Designing a minibinder against a PIN domain protein from the Patescibacteria group

The starting design is a helical minibinder of 74 residues, set against a PIN domain-containing protein from the Patescibacteria group. All structures and binding changes here come from a computational model that assesses predicted interfaces, not from measurements.

Target: MRIFVDSDVVVSSFLSQLGAAHFLLSITSIQIFISSLSKKGLETVIKRLGIGSDMLTTLIKNNLEVAILSESLSEIKESFKQYVLDENDAHILAGAKAAKANFLITYNVKDFKIEKIKQDLGILALTPGNFLQYLRSIE

Starting design: MSLFEKLLKLIPDLDGDELLIAVQAVAEDDAFVKKTAEFIREIKKRNPKVASDPEFLEKLKRRFPSFEKEIDSF

This is the structural model for those sequences.
């Protein structure tokens, strides 16, 4: 099972030790991805939030895989803007496709055109909590 | 310093997307989830520029519809 996580899920996992995002990113039986572009954005955001840079480095080393995005930002927006309300979120879908993810995990489910994403890309967009509920349903 | 107090002090320095993350962290944390409405009200007080941004307000309502009352008071 391959899942792609939005950057806000990663940040939430650092801020809240008792939340669904933290629990999800500790699961070792699934492949969890971020993109190379998301990694750069995360490095900036965690600094602004006062989160130690070693927390991200450790998480990537131990629990995440990084999907490489080699397209330009302009090419990504052109290819994926149809799936999002804000074209600045297009890279999230590009990352999920590059990772060959079955699931996109985000808190911003309403910011994605989830039925079009499912139909065109075969990717299911869920919140961390709803994904954990799904995992329990297939045990 | 608690998660709640730390995030309150950061409010003036965060942009809209970072504030959405901060609200989510409060709302998801079992120790502070009951203070989510208070945290949202503090955004208006401590960062009025972002609190007046229509894009931020629409995103906040979309992610946290149960707090529409607090957000509409902005």
């Amino acid at each position: 099972m391959r899942i792609f996580v939005d950057s806000d899920v990663v940040v939430s996992s650092f801020l809240s030790q008792l939340g669904a995002a933290h629990f999800l990113l500790s699961i070792t039986s699934i492949q969890i991805f971020i993109s190379s572009l998301s990694k750069k954005g995360l490095e900036t955001v965690i600094k602004r939030l006062g989160i130690g840079s070693d927390m991200l480095t450790t998480l990537i080393k131990n629990n995440l895989e990084v999907a490489i995005l080699s397209e330009s930002l302009s090419e990504i927006k052109e290819s994926f803007k149809q799936y999002v309300l804000d074209e600045n979120d297009a890279h999230i879908l590009a990352g999920a496709k590059a990772a060959k993810a079955n699931f996109l995990i985000t808190y911003n489910v309403k910011d994605f055109k989830i039925e079009k994403i499912k139909q065109d890309l075969g990717i299911l967009a869920l919140t961390p909590g709803n994904f954990l509920q799904y995992l329990r349903s297939i045990e | 310093m608690s998660l709640f107090e730390k995030l309150l002090k950061l409010i003036p320095d965060l942009d809209g997307d970072e504030l959405l993350i901060a609200v989510q962290a409060v709302a998801e944390d079992d120790a502070f989830v009951k203070k989510t409405a208070e945290f949202i009200r503090e955004i208006k007080k401590r960062n009025p520029k972002v609190a007046s941004d229509p894009e931020f307000l629409e995103k906040l309502k979309r992610r946290f519809p149960s707090f529409e009352k607090e957000i509409d008071s902005f």

The binder's helix 2 runs through the middle of the interface. Its E18 forms a salt bridge with target R48, I21 rests on target D8 and V11, Q24 on target Y107, and A25 on target L15. Binder E28 hydrogen bonds to target S12, Y107 and the backbone of A20 and A21, while D29, in the following loop, bonds to target S16.

On one flank, helix 1 and the loop after it meet target L15, R48 and L49. On the other, R62 and R63 of helix 5 pair with target D111 and D8, respectively. Each design below is made from the baseline, meaning the best design so far, and compared with it.

Design 1. I21R/Q24V/E28R, all in helix 2, gives a poorer predicted binder. The model cannot place it confidently, so its new contacts are unknown. Plausibly, arginine fits badly where the compact I21 sat, and at position 28 it cannot accept the hydrogen bonds that glutamate takes from the target backbone. The starting design remains the baseline.

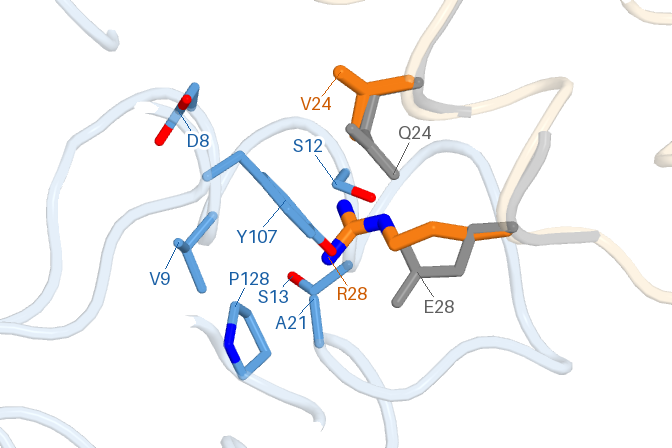
E28R and Q24V laid onto the earlier pose near target S12, A21 and Y107, with old side chains in gray, new ones in orange and target residues in blue. Dashes in these pictures mark polar contacts in a single prediction; the description keeps to bonds found in a majority of the models.

Design 2. Q24H/D30S comes out ahead in the prediction and becomes the baseline. In helix 2, H24 lies against target Y107 as glutamine did, and loop residue 30 only grazes target L18 before and after. Binder R63 loses its contacts with target D8 and Y107. The contacts do not explain the gain, though a histidine ring may suit the tyrosine better.

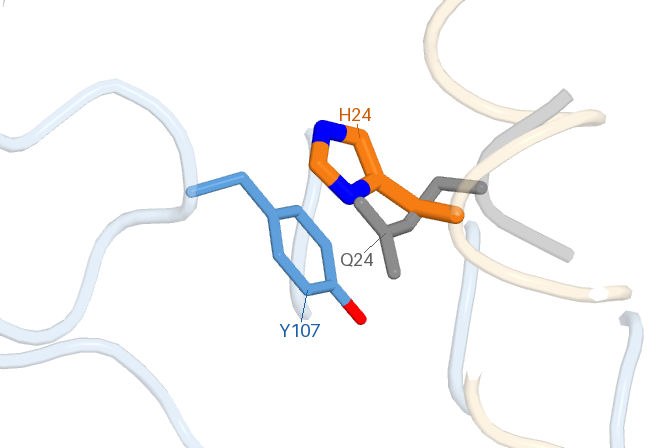
Q24H beside target Y107.

Design 3. L7T/L14Y/E28I is predicted to bind far worse, and no reliable pose emerges. In the baseline, L7 of helix 1 covers target L15, and loop residue L14 covers target L49. Threonine offers less hydrophobic surface, tyrosine adds bulk, and isoleucine cannot reproduce the hydrogen bonds of E28 to target A21 and Y107. Any of these could be responsible.

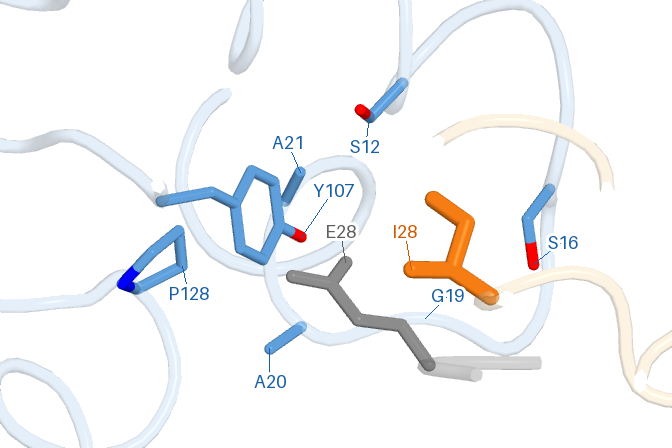
E28I among target G19, A20, A21 and Y107.

Design 4. D29I/A31E, in the loop after helix 2, falls far behind in the prediction and has no dependable placement. Binder D29 had hydrogen bonded to target S16 and leaned on S16 and L18, whereas A31 only brushed L18. Losing the polar aspartate is the likelier cause, although the added glutamate may contribute.

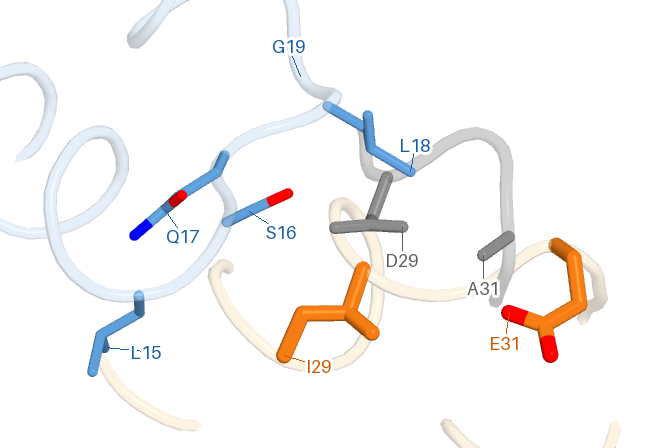
D29I and A31E next to target S16, Q17 and L18.

Design 5. With L3V/L10W in helix 1, the binder is less likely to bind, by the model. W10 lies across target L15 and L49, where leucine had hardly reached L49. The shorter V3, however, gives up packing on target L15 and S16 and only skims L15. Either that loss outweighs the new contact, or the large ring carries a cost of its own.

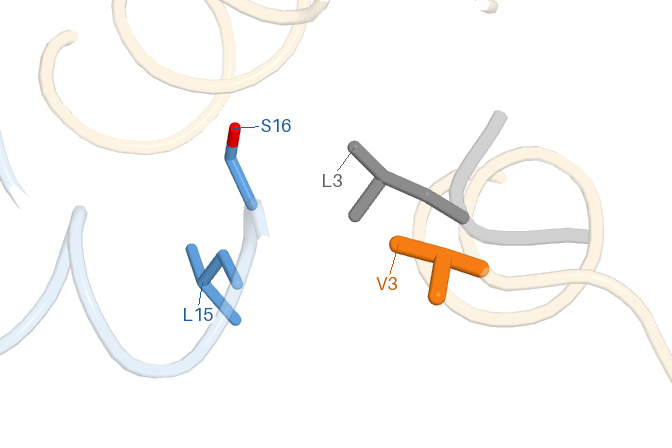
L3V near target L15 and S16.

Design 6. L10K/L14M/R63E is a far better predicted binder, and all three mutations enter the baseline. In helix 1, K10 turns a faint contact with target L49 into a hydrogen bond to its backbone. The flexible loop residue M14 keeps target L49 and also reaches L15. In helix 5, E63 loses the arginine's hydrogen bond to target N108. Elsewhere, binder A25 gains target S12 and D29 bonds to the backbone of target Q17, while binder L3 and E18 lose packing. A better fit around target L15 and L49 is a reasonable explanation, but no mutation can take the credit alone.

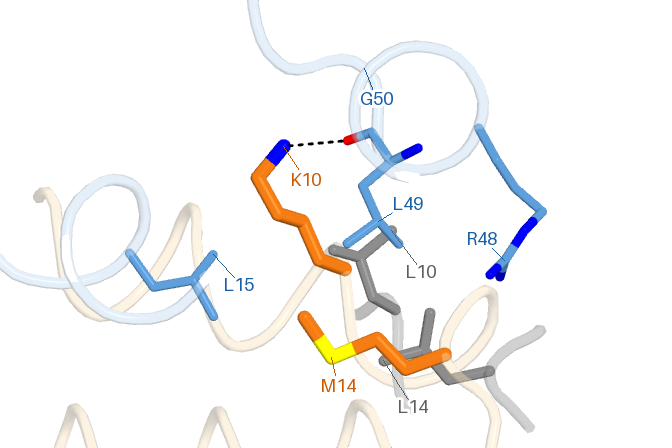
L14M and L10K with target L15, R48, L49 and G50.

Design 7. I21Y/E63N comes out far behind in the prediction, without a trustworthy pose. Binder I21 had nestled against target D8, V11 and S12, while E63 scarcely met target N108. The simplest reading is that tyrosine is too large for a spot so close to the target helix.

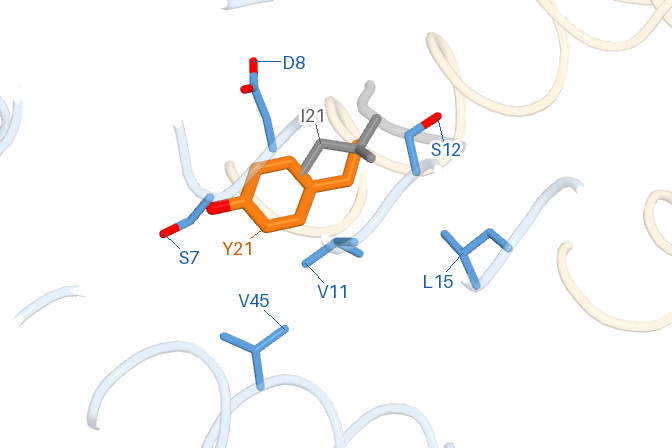
I21Y facing target D8, V11 and S12.

Design 8. D15H/E28Q is a much poorer predicted binder. Loop residue H15 gains packing and a hydrogen bond with target R48, which aspartate had only grazed. Q28 still touches target Y107 but loses the hydrogen bonds to it and to the A20 and A21 backbone, along with packing on G19 and A20. Binder D29 also lets go of target Q17. Backbone NH groups at the start of a helix generally welcome a carboxylate, so neutral glutamine is probably a weak substitute here.

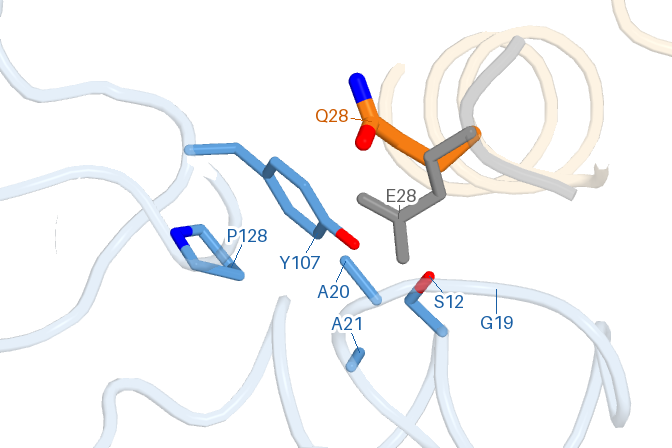
E28Q beside target G19, A20, A21 and Y107.

Design 9. K6E/K10E/D13S, all in helix 1, is predicted to bind much worse. Position 6 has no lasting target contact in either form. E10 loses the hydrogen bond to the backbone of target L49, and S13 loses the backbone hydrogen bond to target R48. Glutamate cannot donate to a backbone carbonyl as lysine can, which may loosen this flank.

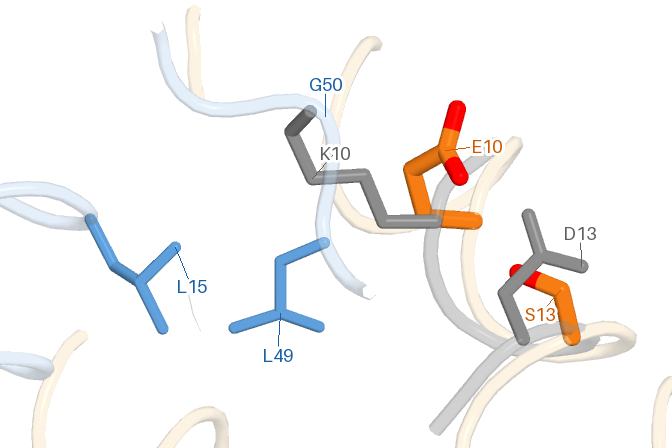
K10E and D13S near target L15, L49 and G50.

Design 10. By the model, D15E/I21L is far less likely to bind, and its position on the target is uncertain. Binder D15 had only a marginal contact with target R48, so suspicion falls on position 21. Leucine matches isoleucine in size but branches further from the backbone, which may matter against target D8, V11 and S12.

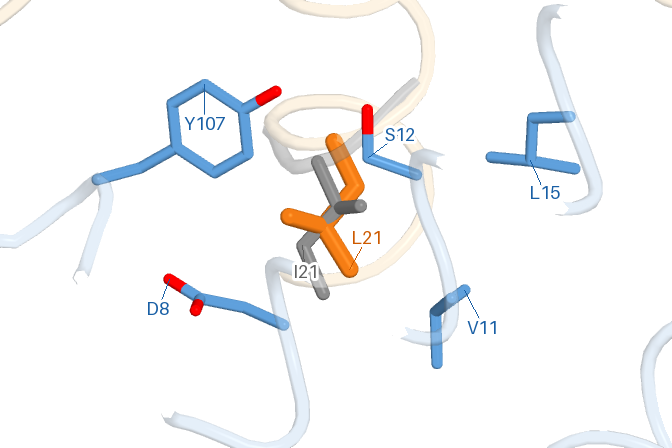
I21L with target D8, V11, S12 and Y107.

Design 11. E18N/D29M ends up far behind in the prediction, with no convincing pose. Asparagine removes the charge that paired helix 2 with target R48. Methionine lacks the carboxylate with which D29 bonded to target S16 and the backbone of Q17 and L18. Both losses look costly, and this design cannot separate them.

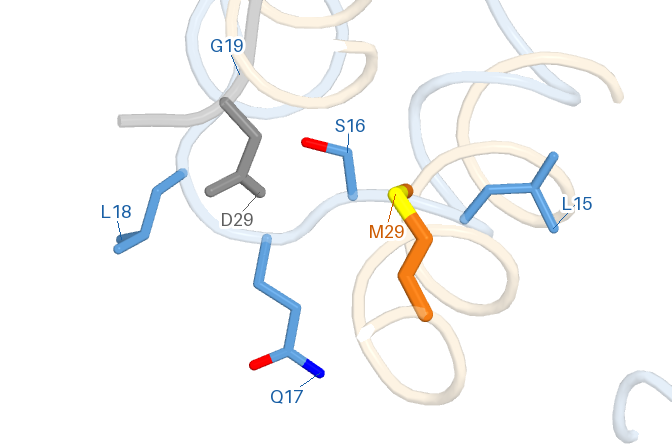
D29M laid onto the earlier pose beside target S16, Q17 and L18.

Design 12. E28D/S30P/E63R makes a far poorer predicted binder. D28 keeps its hydrogen bond to target Y107 but no longer reaches G19, A20 or A21, and binder D29 loses its bond to target Q17. There are gains too: P30 settles on target L18, and R63 bonds to target N108 and pairs with D111. Aspartate is probably too short for position 28, though proline may also disturb the loop.

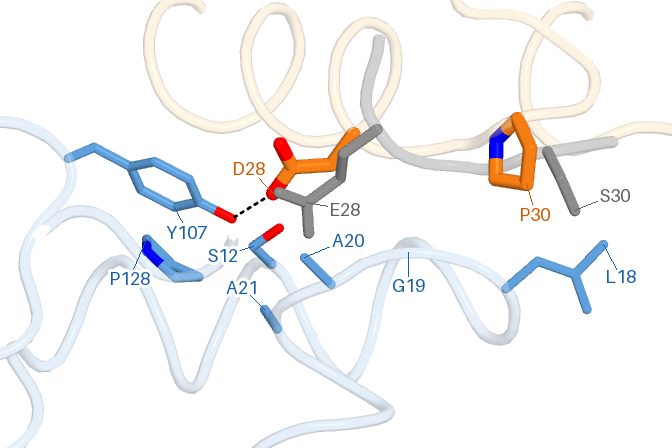
E28D and S30P near target L18, A20, A21 and Y107.

Design 13. D13N/D15T is predicted to bind better and is carried forward as the baseline. N13, at the end of helix 1, retains the backbone hydrogen bond to target R48, and loop residue T15 touches R48 as lightly as aspartate did. The pair removes negative charge from an acidic stretch of the binder, but the contacts show no reason for the improvement.

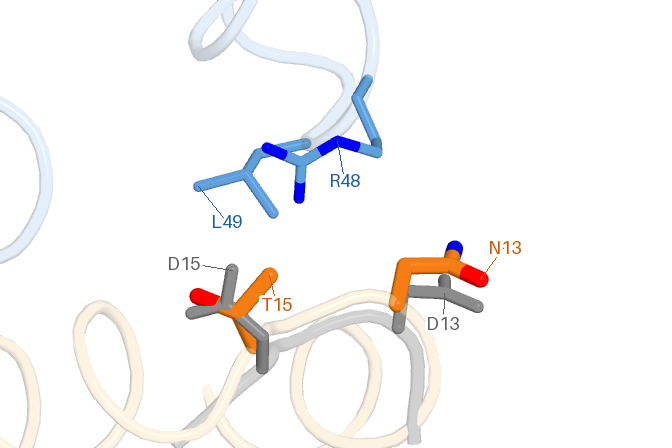
D13N and D15T next to target R48 and L49.

Design 14. I21L/A25V, in helix 2, is much less likely to bind, by the model. L21 keeps target D8, V11 and S12 and adds Y107, while V25 stays on target S12. Despite other new contacts, including a bond from H24 to target N108, binder N13 loses its bond to target R48, and E28 loses target G19 and the bond to A20. The altered shapes may shift the helix enough to strain those polar contacts.

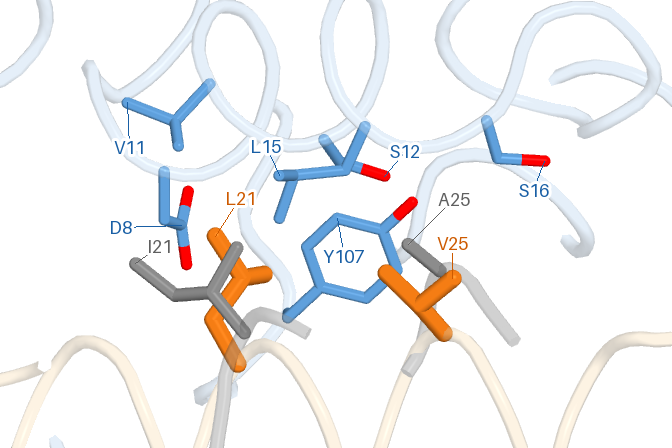
I21L and A25V facing target D8, V11, S12 and L15.

Design 15. The prediction puts E18W/E28Q/D29N far behind, and the model finds no firm placement. These mutations neutralize the binder acids that engaged target R48, the A20 and A21 backbone, and the S16 to L18 loop. Amides of similar shape may be unable to replace the carboxylates, though the bulky tryptophan complicates that reading.

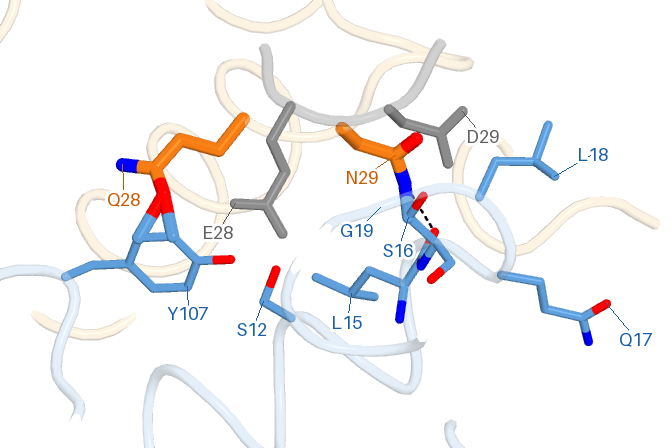
E28Q and D29N near target S16, Q17, L18 and Y107.

Design 16. N13Y/I21Y/D29N is predicted to bind far worse, again without a credible pose. Binder N13 had bonded through backbone to target R48, I21 had sat against the target helix, and D29 had held the S16 to L18 loop. Crowding at position 21 and weaker hydrogen bonding at 29 would fit designs 7 and 15, but neither is isolated.

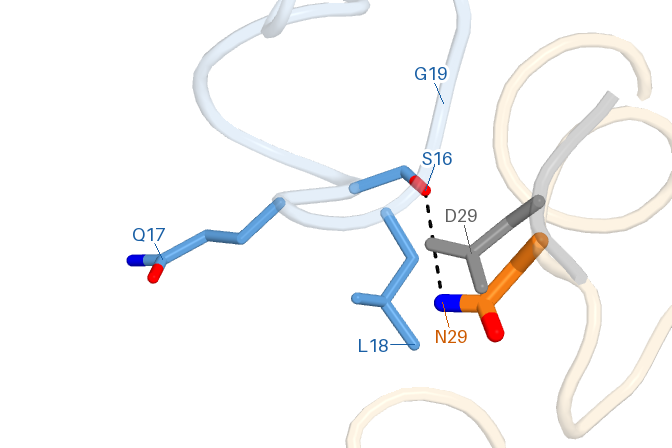
D29N beside target S16, Q17, L18 and G19.

The best design overall is design 13, which carries L10K/D13N/L14M/D15T/Q24H/D30S/R63E. It is a far better predicted binder than the start, and its interface is modelled with confidence.

Final design: MSLFEKLLKKIPNMTGDELLIAVHAVAEDSAFVKKTAEFIREIKKRNPKVASDPEFLEKLKREFPSFEKEIDSF

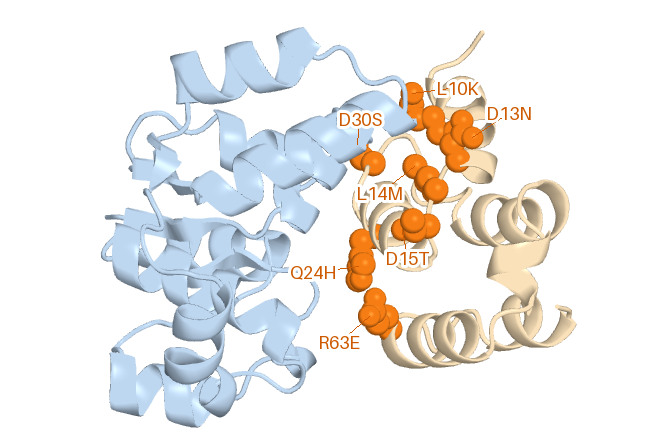
The whole final complex, with the target in pale blue, the binder in pale orange and side chains that differ from the start as orange spheres.

The predictions favor a binder with acids at the end of helix 2: glutamate at 28 to reach target Y107 and the A20 and A21 backbone, and aspartate at 29 for the target's S16 to L18 loop. Against the target helix bearing D8, V11 and S12, they favor isoleucine at 21 and a small alanine at 25. Every design that alters one of these positions falls behind, although always in company with other mutations.

Around that core, the favored binder has a hydrogen bond donor, K10, for the backbone of target L49, a flexible hydrophobic M14 across target L15 and L49, and the ring of H24 on target Y107. It keeps salt bridges from E18 to target R48 and from R62 to target D111, and has neutral polar residues at 13, 15 and 30.

The predictions argue against neutralizing the central acids, shortening E28, adding bulk or changing branching at 21 and 25, and making helix 1 more acidic. Extra contacts at the edges do not make up for the loss in any design where E28 loses backbone hydrogen bonding to the target.